# Substitutions in a minibinder against a Bifidobacteriaceae DNA-binding protein

The target is a DNA-binding protein from Bifidobacteriaceae, and the sequence shown may be one domain of it.

Target sequence: MSRQSNSTTDFLSRTPRKGSPREKALRACITDERLATYNYEAQRRSCPALELYLWDHDMASACMGDIAILEVALRNRMDRQLSLLALEQNGTEDWYMAGLQFDDRTQYQIREAWNHLTPHQRKNHTHGHLIASLTFGFWRNLLEDGGTIHTKWPDQRRADYENDLWRKGLDKTFSNGRQYARAVEERWTRKYALDIVKTVHALRNRVAHHEPLVNGIPLPGENRRIALENATQACFALAMILDRDLHAWLMDNSKMKLVLEHELKPNE

The binder is a 75-residue minibinder.

Starting design: MKVEEKIKENFSDFVVYIFLHFLEKYEETDDPKEDIENFAEYLAELYAEVPKDDDDYKSEEEVESIINDLKKLLK

The target's site spans helical residues such as D104, R105, Y108, R111, E112 and R140, strand residues such as T148, H150, K152 and R158, and the loop residues G147, W153 and P220. All structures and outcomes here are computed predictions, not laboratory measurements.

Each variant makes one substitution in the binder and is compared with the reference, the best design up to that point. The starting design is the first reference.

## Variant 1: Y26→F

Problem: Binder Y26 lies in the loop after helix 2. What does Y26→F do?

Solution: The variant ranks about the same, so the reference stays. Phenylalanine lies against target W153 just as tyrosine does. The ring appears to supply the contact, with the hydroxyl adding little in this design.

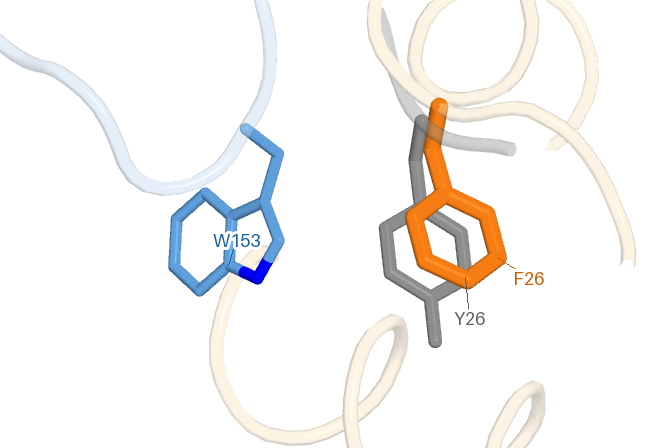
Binder Y26→F beside target W153, with the old side chain gray, the new one orange and target residues blue, as in all the close-ups. These views use one predicted model apiece and draw its polar contacts as dashes; the text follows the consensus of the predictions, so the two can differ.

## Variant 2: L46→I

Problem: How does L46→I, in the binder's helix 3, compare?

Solution: Predicted binding is essentially unchanged, and leucine stays. L46 rests against target D104 and R105, whereas isoleucine, which branches closer to the backbone, only grazes them. Close packing on these two residues seems dispensable at this position.

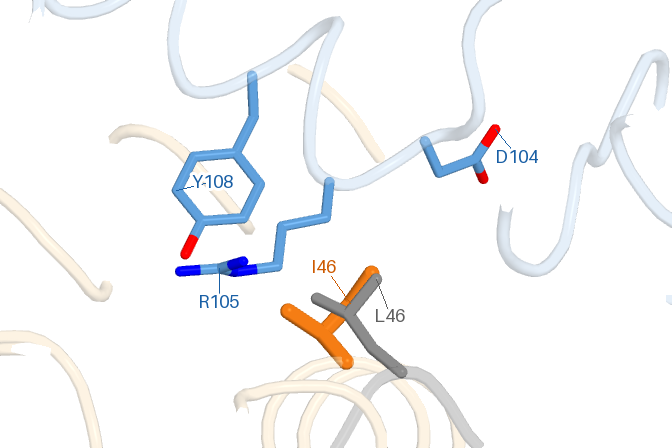
Binder L46→I with target D104, R105 and Y108.

## Variant 3: L20→K

Problem: What follows from L20→K in the binder's helix 2?

Solution: The ranking holds level, and the substitution is not kept. Leucine only brushes target R111, and lysine makes no lasting contact. A position this peripheral can probably take a charge without disturbing the interface.

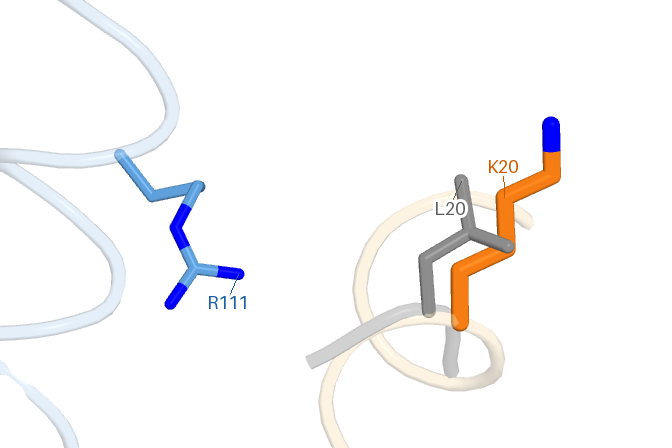
Binder L20→K near target R111.

## Variant 4: I18→H

Problem: How does the binder fare with I18→H in helix 2?

Solution: This variant ranks better and becomes the reference. Isoleucine sits against target Y108, while histidine reaches both Y108 and D104. A polar ring may suit a spot between an aromatic and an acidic side chain better than a hydrocarbon does.

Other contacts shift too. Binder Y17 now meets target R111 and binder K25 meets target T151, while binder D13 comes close to the like-charged target E112. Binder H21 leaves target Q107 and Y108, and binder E24 loses its salt bridge to R111. The gain may therefore reflect a wider resettling of the helix.

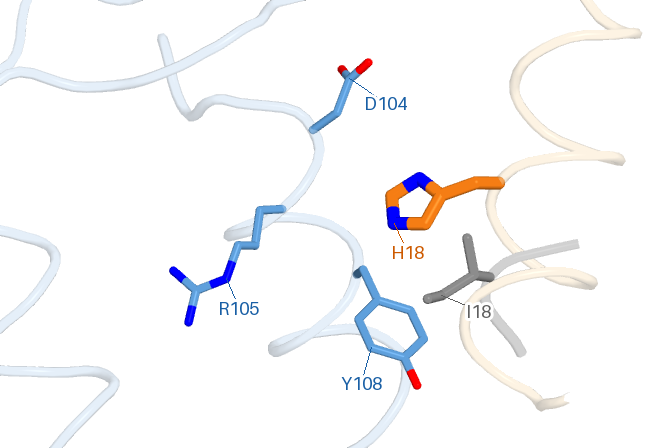
Binder I18→H with target D104, R105 and Y108.

## Variant 5: H21→Q

Problem: What is the effect of H21→Q in the binder's helix 2?

Solution: The substitution is predicted to strengthen binding, and the new reference carries both H18 and Q21. Histidine hydrogen-bonds to target D104, but glutamine keeps no consistent contact with the target.

Meanwhile, binder K25 recovers contacts it has in the starting design: a salt bridge to D104, packing against target H150 and a backbone-to-backbone hydrogen bond with target W153. Plausibly, removing the histidine leaves D104 freer to pair with the lysine. Giving up one contact can pay if a neighbor makes better use of the partner.

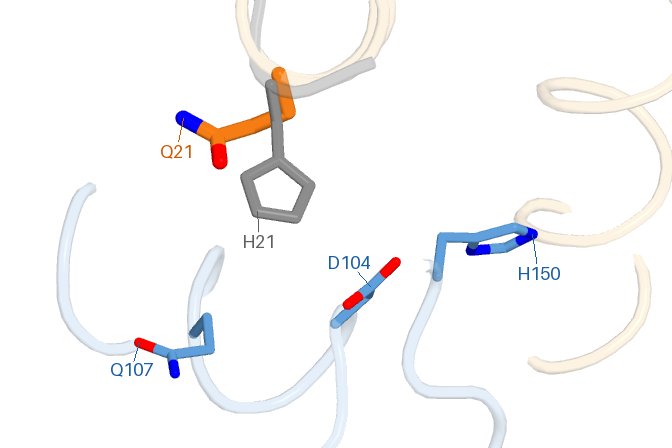
Binder H21→Q with target D104, Q107 and H150.

## Variant 6: Y26→F

Problem: What does the loop substitution Y26→F do in a binder carrying H18 and Q21?

Solution: This time it ranks worse, and tyrosine stays. Either ring lies against target W153, and the variant even adds contacts from binder E45 to W153 and from binder L46 to target D104. These contacts do not explain the decline. Compared with variant 1, the result suggests that a neutral substitution need not stay neutral once other positions change.

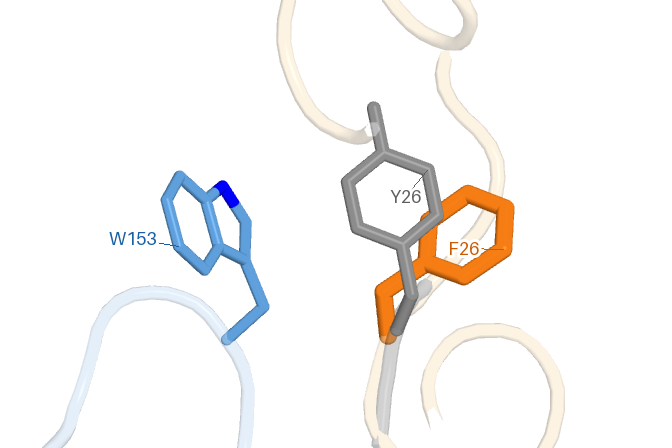
Binder Y26→F beside target W153.

## Variant 7: Y42→A

Problem: How does Y42→A, in the binder's helix 3, turn out?

Solution: Predicted binding weakens, so the reference stands. Tyrosine spans target H150 and W153, while the small alanine touches only W153. Binder K25 also loses its salt bridge to target D104, its packing on H150 and its backbone bond with W153. New contacts from binder H18 and L46 to D104 do not compensate. The large ring probably both fills space and helps hold K25 in position.

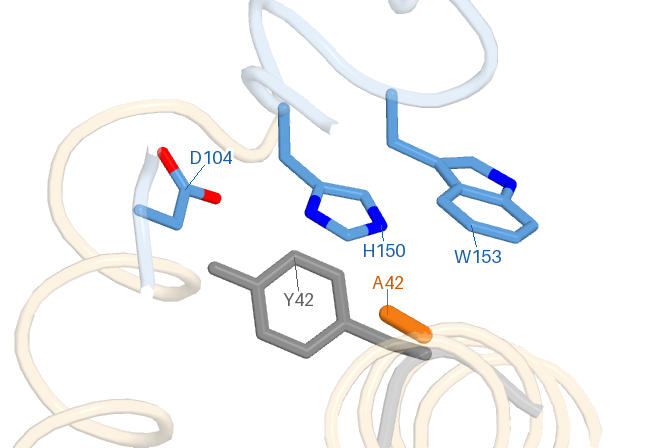
Binder Y42→A with target D104, H150 and W153.

## Variant 8: E27→L

Problem: What happens with E27→L, in the loop after the binder's helix 2?

Solution: The variant ranks far worse and is set aside. Glutamate hardly touches target K152, whereas leucine packs against it, so the contacts alone do not account for the drop. The acid may offer a longer-range attraction to the lysine, or an exposed loop may simply favor a polar residue.

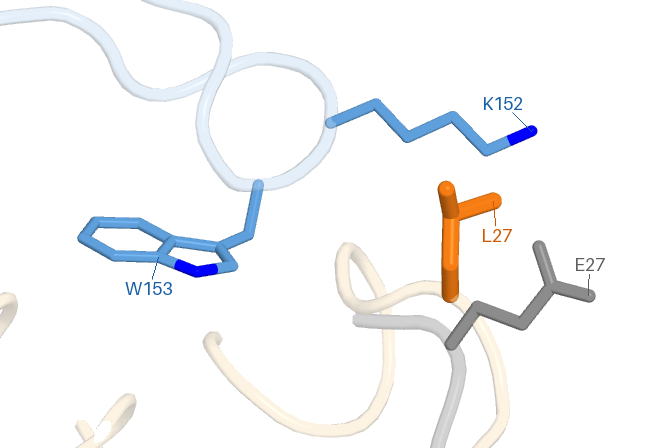
Binder E27→L with target K152 and W153.

## Variant 9: D53→V

Problem: How does the binder respond to D53→V, in the loop after helix 3?

Solution: Binding is predicted to weaken sharply, and aspartate stays. D53 forms a salt bridge with target R140 and rests on target P220. With valine, the binder cannot be placed with confidence, so its new contacts are unknown. Valine has no charge to offer the arginine, and losing that anchor is a likely cause.

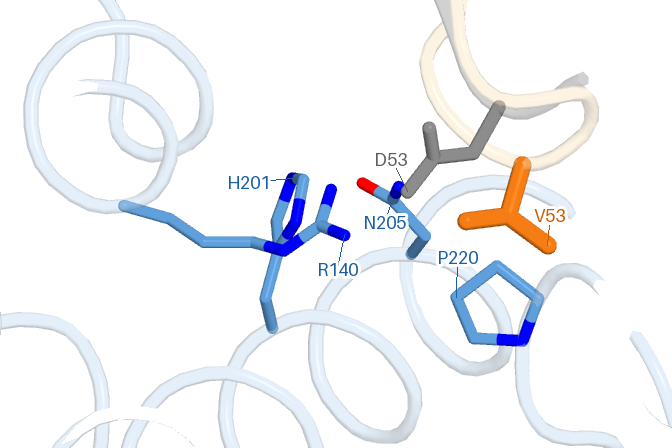
Binder D53→V with target R140, H201, N205 and P220.

## Variant 10: E49→H

Problem: What does E49→H do in the binder's helix 3?

Solution: It ranks far worse, leaving the reference in place. Glutamate lies against target G147 and T148, hydrogen-bonds to both the backbone and side chain of T148, and forms a salt bridge with target R158. The histidine variant yields no reliable arrangement of the complex. Histidine can hydrogen-bond, but it probably cannot replace a negative charge that also accepts bonds from several directions.

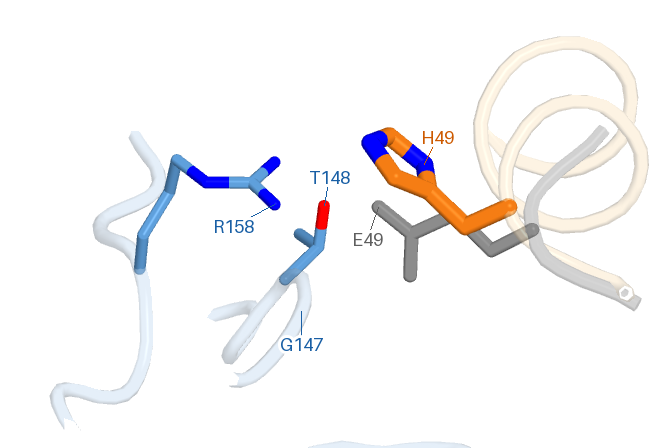
Binder E49→H with target G147, T148 and R158.

## Variant 11: E49→R

Problem: How does E49→R compare at this helix 3 position of the binder?

Solution: The prediction is for much weaker binding, and arginine is not adopted. The binder's placement becomes uncertain. Arginine would bring a positive charge toward target R158, and its tip donates hydrogen bonds where glutamate accepts them from target T148. Both changes are likely to be unfavorable.

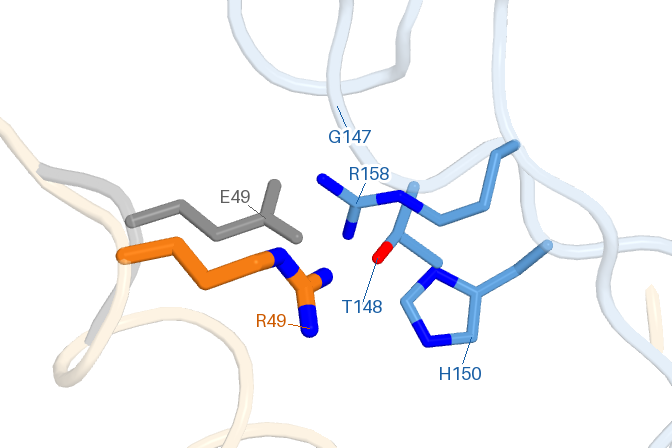
Binder E49→R, laid onto the reference's pose, with target G147, T148, H150 and R158.

## Variant 12: E49→V

Problem: What is the result of E49→V in the binder's helix 3?

Solution: This variant also ranks far below the reference, which stays. No dependable binding geometry emerges. Valine is short and nonpolar, unable to reproduce glutamate's bonds to target T148 and R158. Because it adds neither bulk nor positive charge, it suggests that losing the acid is damaging in itself.

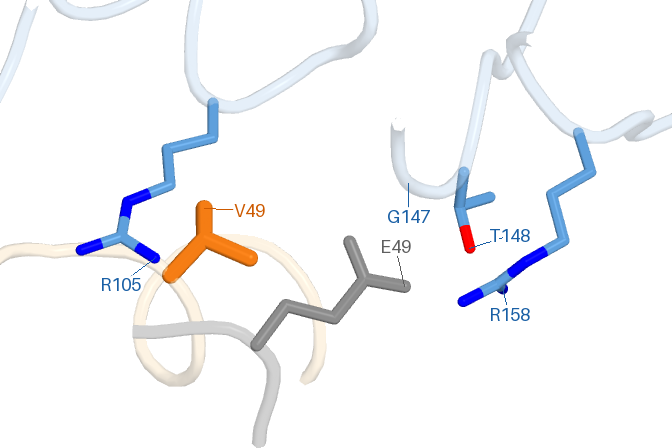
Binder E49→V with target R105, G147, T148 and R158.

## Variant 13: Y42→E

Problem: How does the binder fare with Y42→E in helix 3?

Solution: Predicted binding weakens greatly, so tyrosine is retained. The ring that covers target H150 and W153 is gone, and the complex has no trustworthy pose. Alanine also removes the ring but costs less. Glutamate may add a further penalty by placing a charge in a partly buried spot near the acidic target D104.

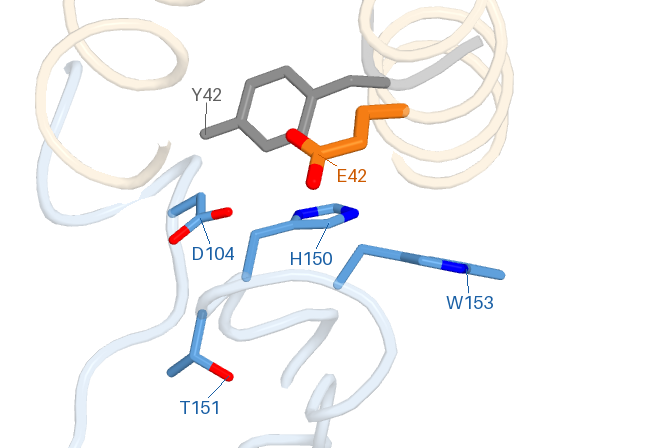
Binder Y42→E with target D104, H150, T151 and W153.

## Variant 14: E49→K

Problem: What follows from E49→K in the binder's helix 3?

Solution: Lysine ranks far worse and is not carried forward. The way the binder sits is again unresolved. Lysine has length and flexibility, but it cannot accept hydrogen bonds from target T148 or pair with target R158. All the replacements tried here lack the carboxylate, the simplest explanation for their shared outcome.

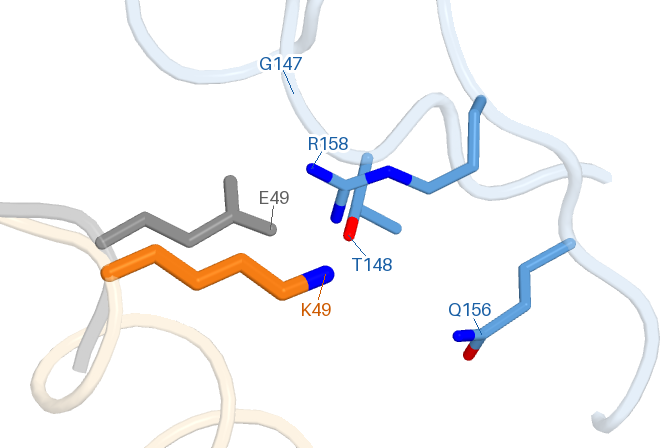
Binder E49→K, laid onto the reference's pose, with target G147, T148, Q156 and R158.

## Variant 15: Y26→E

Problem: What does Y26→E do in the loop after the binder's helix 2?

Solution: The variant ranks worse, and the reference is unchanged. Tyrosine rests on target W153. Glutamate keeps that contact, touches target K152, and hydrogen-bonds to target H150 and the W153 backbone. Binder F14 also gains contact with target R105, and binder H18 with target D104 and Y108.

However, binder K25 loses its backbone bond with W153, and binder E45 and L46 lose their contacts with H150. The new bonds may displace more useful ones. Since phenylalanine also falls short in this reference, the preference seems to be for tyrosine in particular.

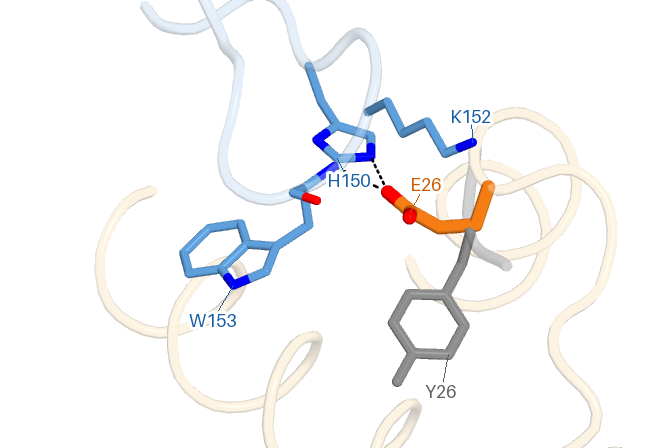
Binder Y26→E with target H150, K152 and W153.

## Variant 16: K25→E

Problem: How does K25→E, at the end of the binder's helix 2, turn out?

Solution: It is predicted to weaken binding severely, and lysine stays. K25 forms a salt bridge with target D104, lies along target H150 and T151, and hydrogen-bonds to the H150 backbone. Its own backbone bonds to that of target W153. Glutamate merely skims T151 and target K152, though binder H18 gains contact with D104. Reversing the charge probably turns attraction to D104 into repulsion, undoing the neighboring bonds as well.

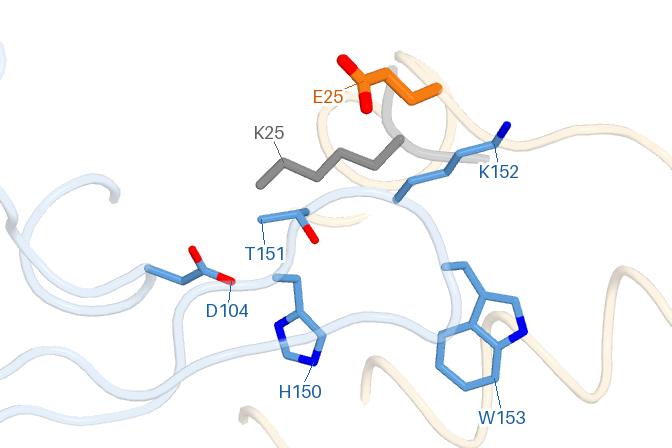
Binder K25→E with target D104, H150, T151, K152 and W153.

## Variant 17: V50→L

Problem: What is the effect of V50→L, just after the binder's helix 3?

Solution: The variant ranks far worse, so valine remains. V50 makes only glancing contact with target R105, and the leucine variant cannot be positioned reliably. So faint a contact does not explain so large a loss. The longer side chain might crowd the interface or reshape the loop between binder E49 and D53.

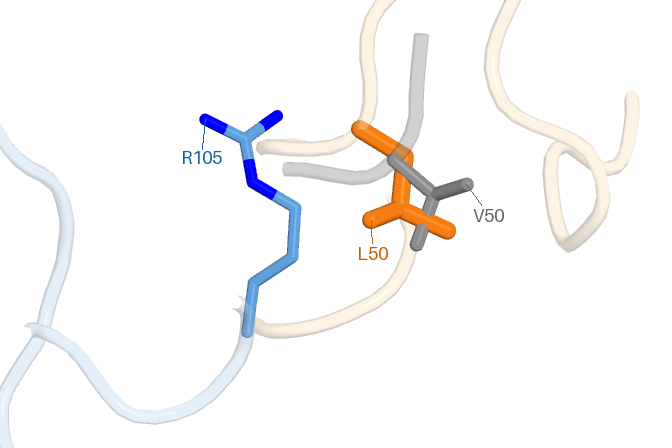
Binder V50→L near target R105.

## The resulting design

The best design overall is variant 5, which carries I18→H and H21→Q. It ranks far better than the starting design, and its interface is predicted with confidence.

Final design: MKVEEKIKENFSDFVVYHFLQFLEKYEETDDPKEDIENFAEYLAELYAEVPKDDDDYKSEEEVESIINDLKKLLK

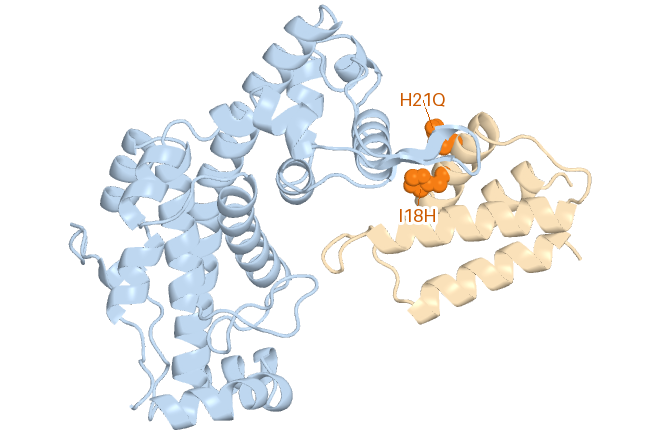
The whole final complex, with the target pale blue, the binder pale orange and the side chains that differ from the start as orange spheres.

## What the predictions favor for this target

The predictions favor charged anchors matched to the target: glutamate at binder position 49 for T148 and R158, aspartate at 53 for R140, and lysine at 25 for D104 and the H150 backbone. Binder D54 also pairs with target R105, although no variant tests it.

Around target W153, they favor tyrosine at binder positions 26 and 42, with Y42 also covering H150. Binder F22, N38 and E41 complete the packing on W153, while binder F14 and Y17 cover target Y108. These supporting positions are also untested.

Histidine at binder position 18 and glutamine at 21 are favored although neither holds a steady target contact in the final model, so their benefit may be indirect. Positions 20 and 46 tolerate lysine and isoleucine, respectively, at least in the starting design.

The changes to avoid are removing or reversing the anchor charges, replacing either tyrosine, and putting leucine at binder loop position 27 or 50. Extra contacts alone do not make a design rank better, and the predictions generally favor keeping the network around target D104, H150 and W153 intact.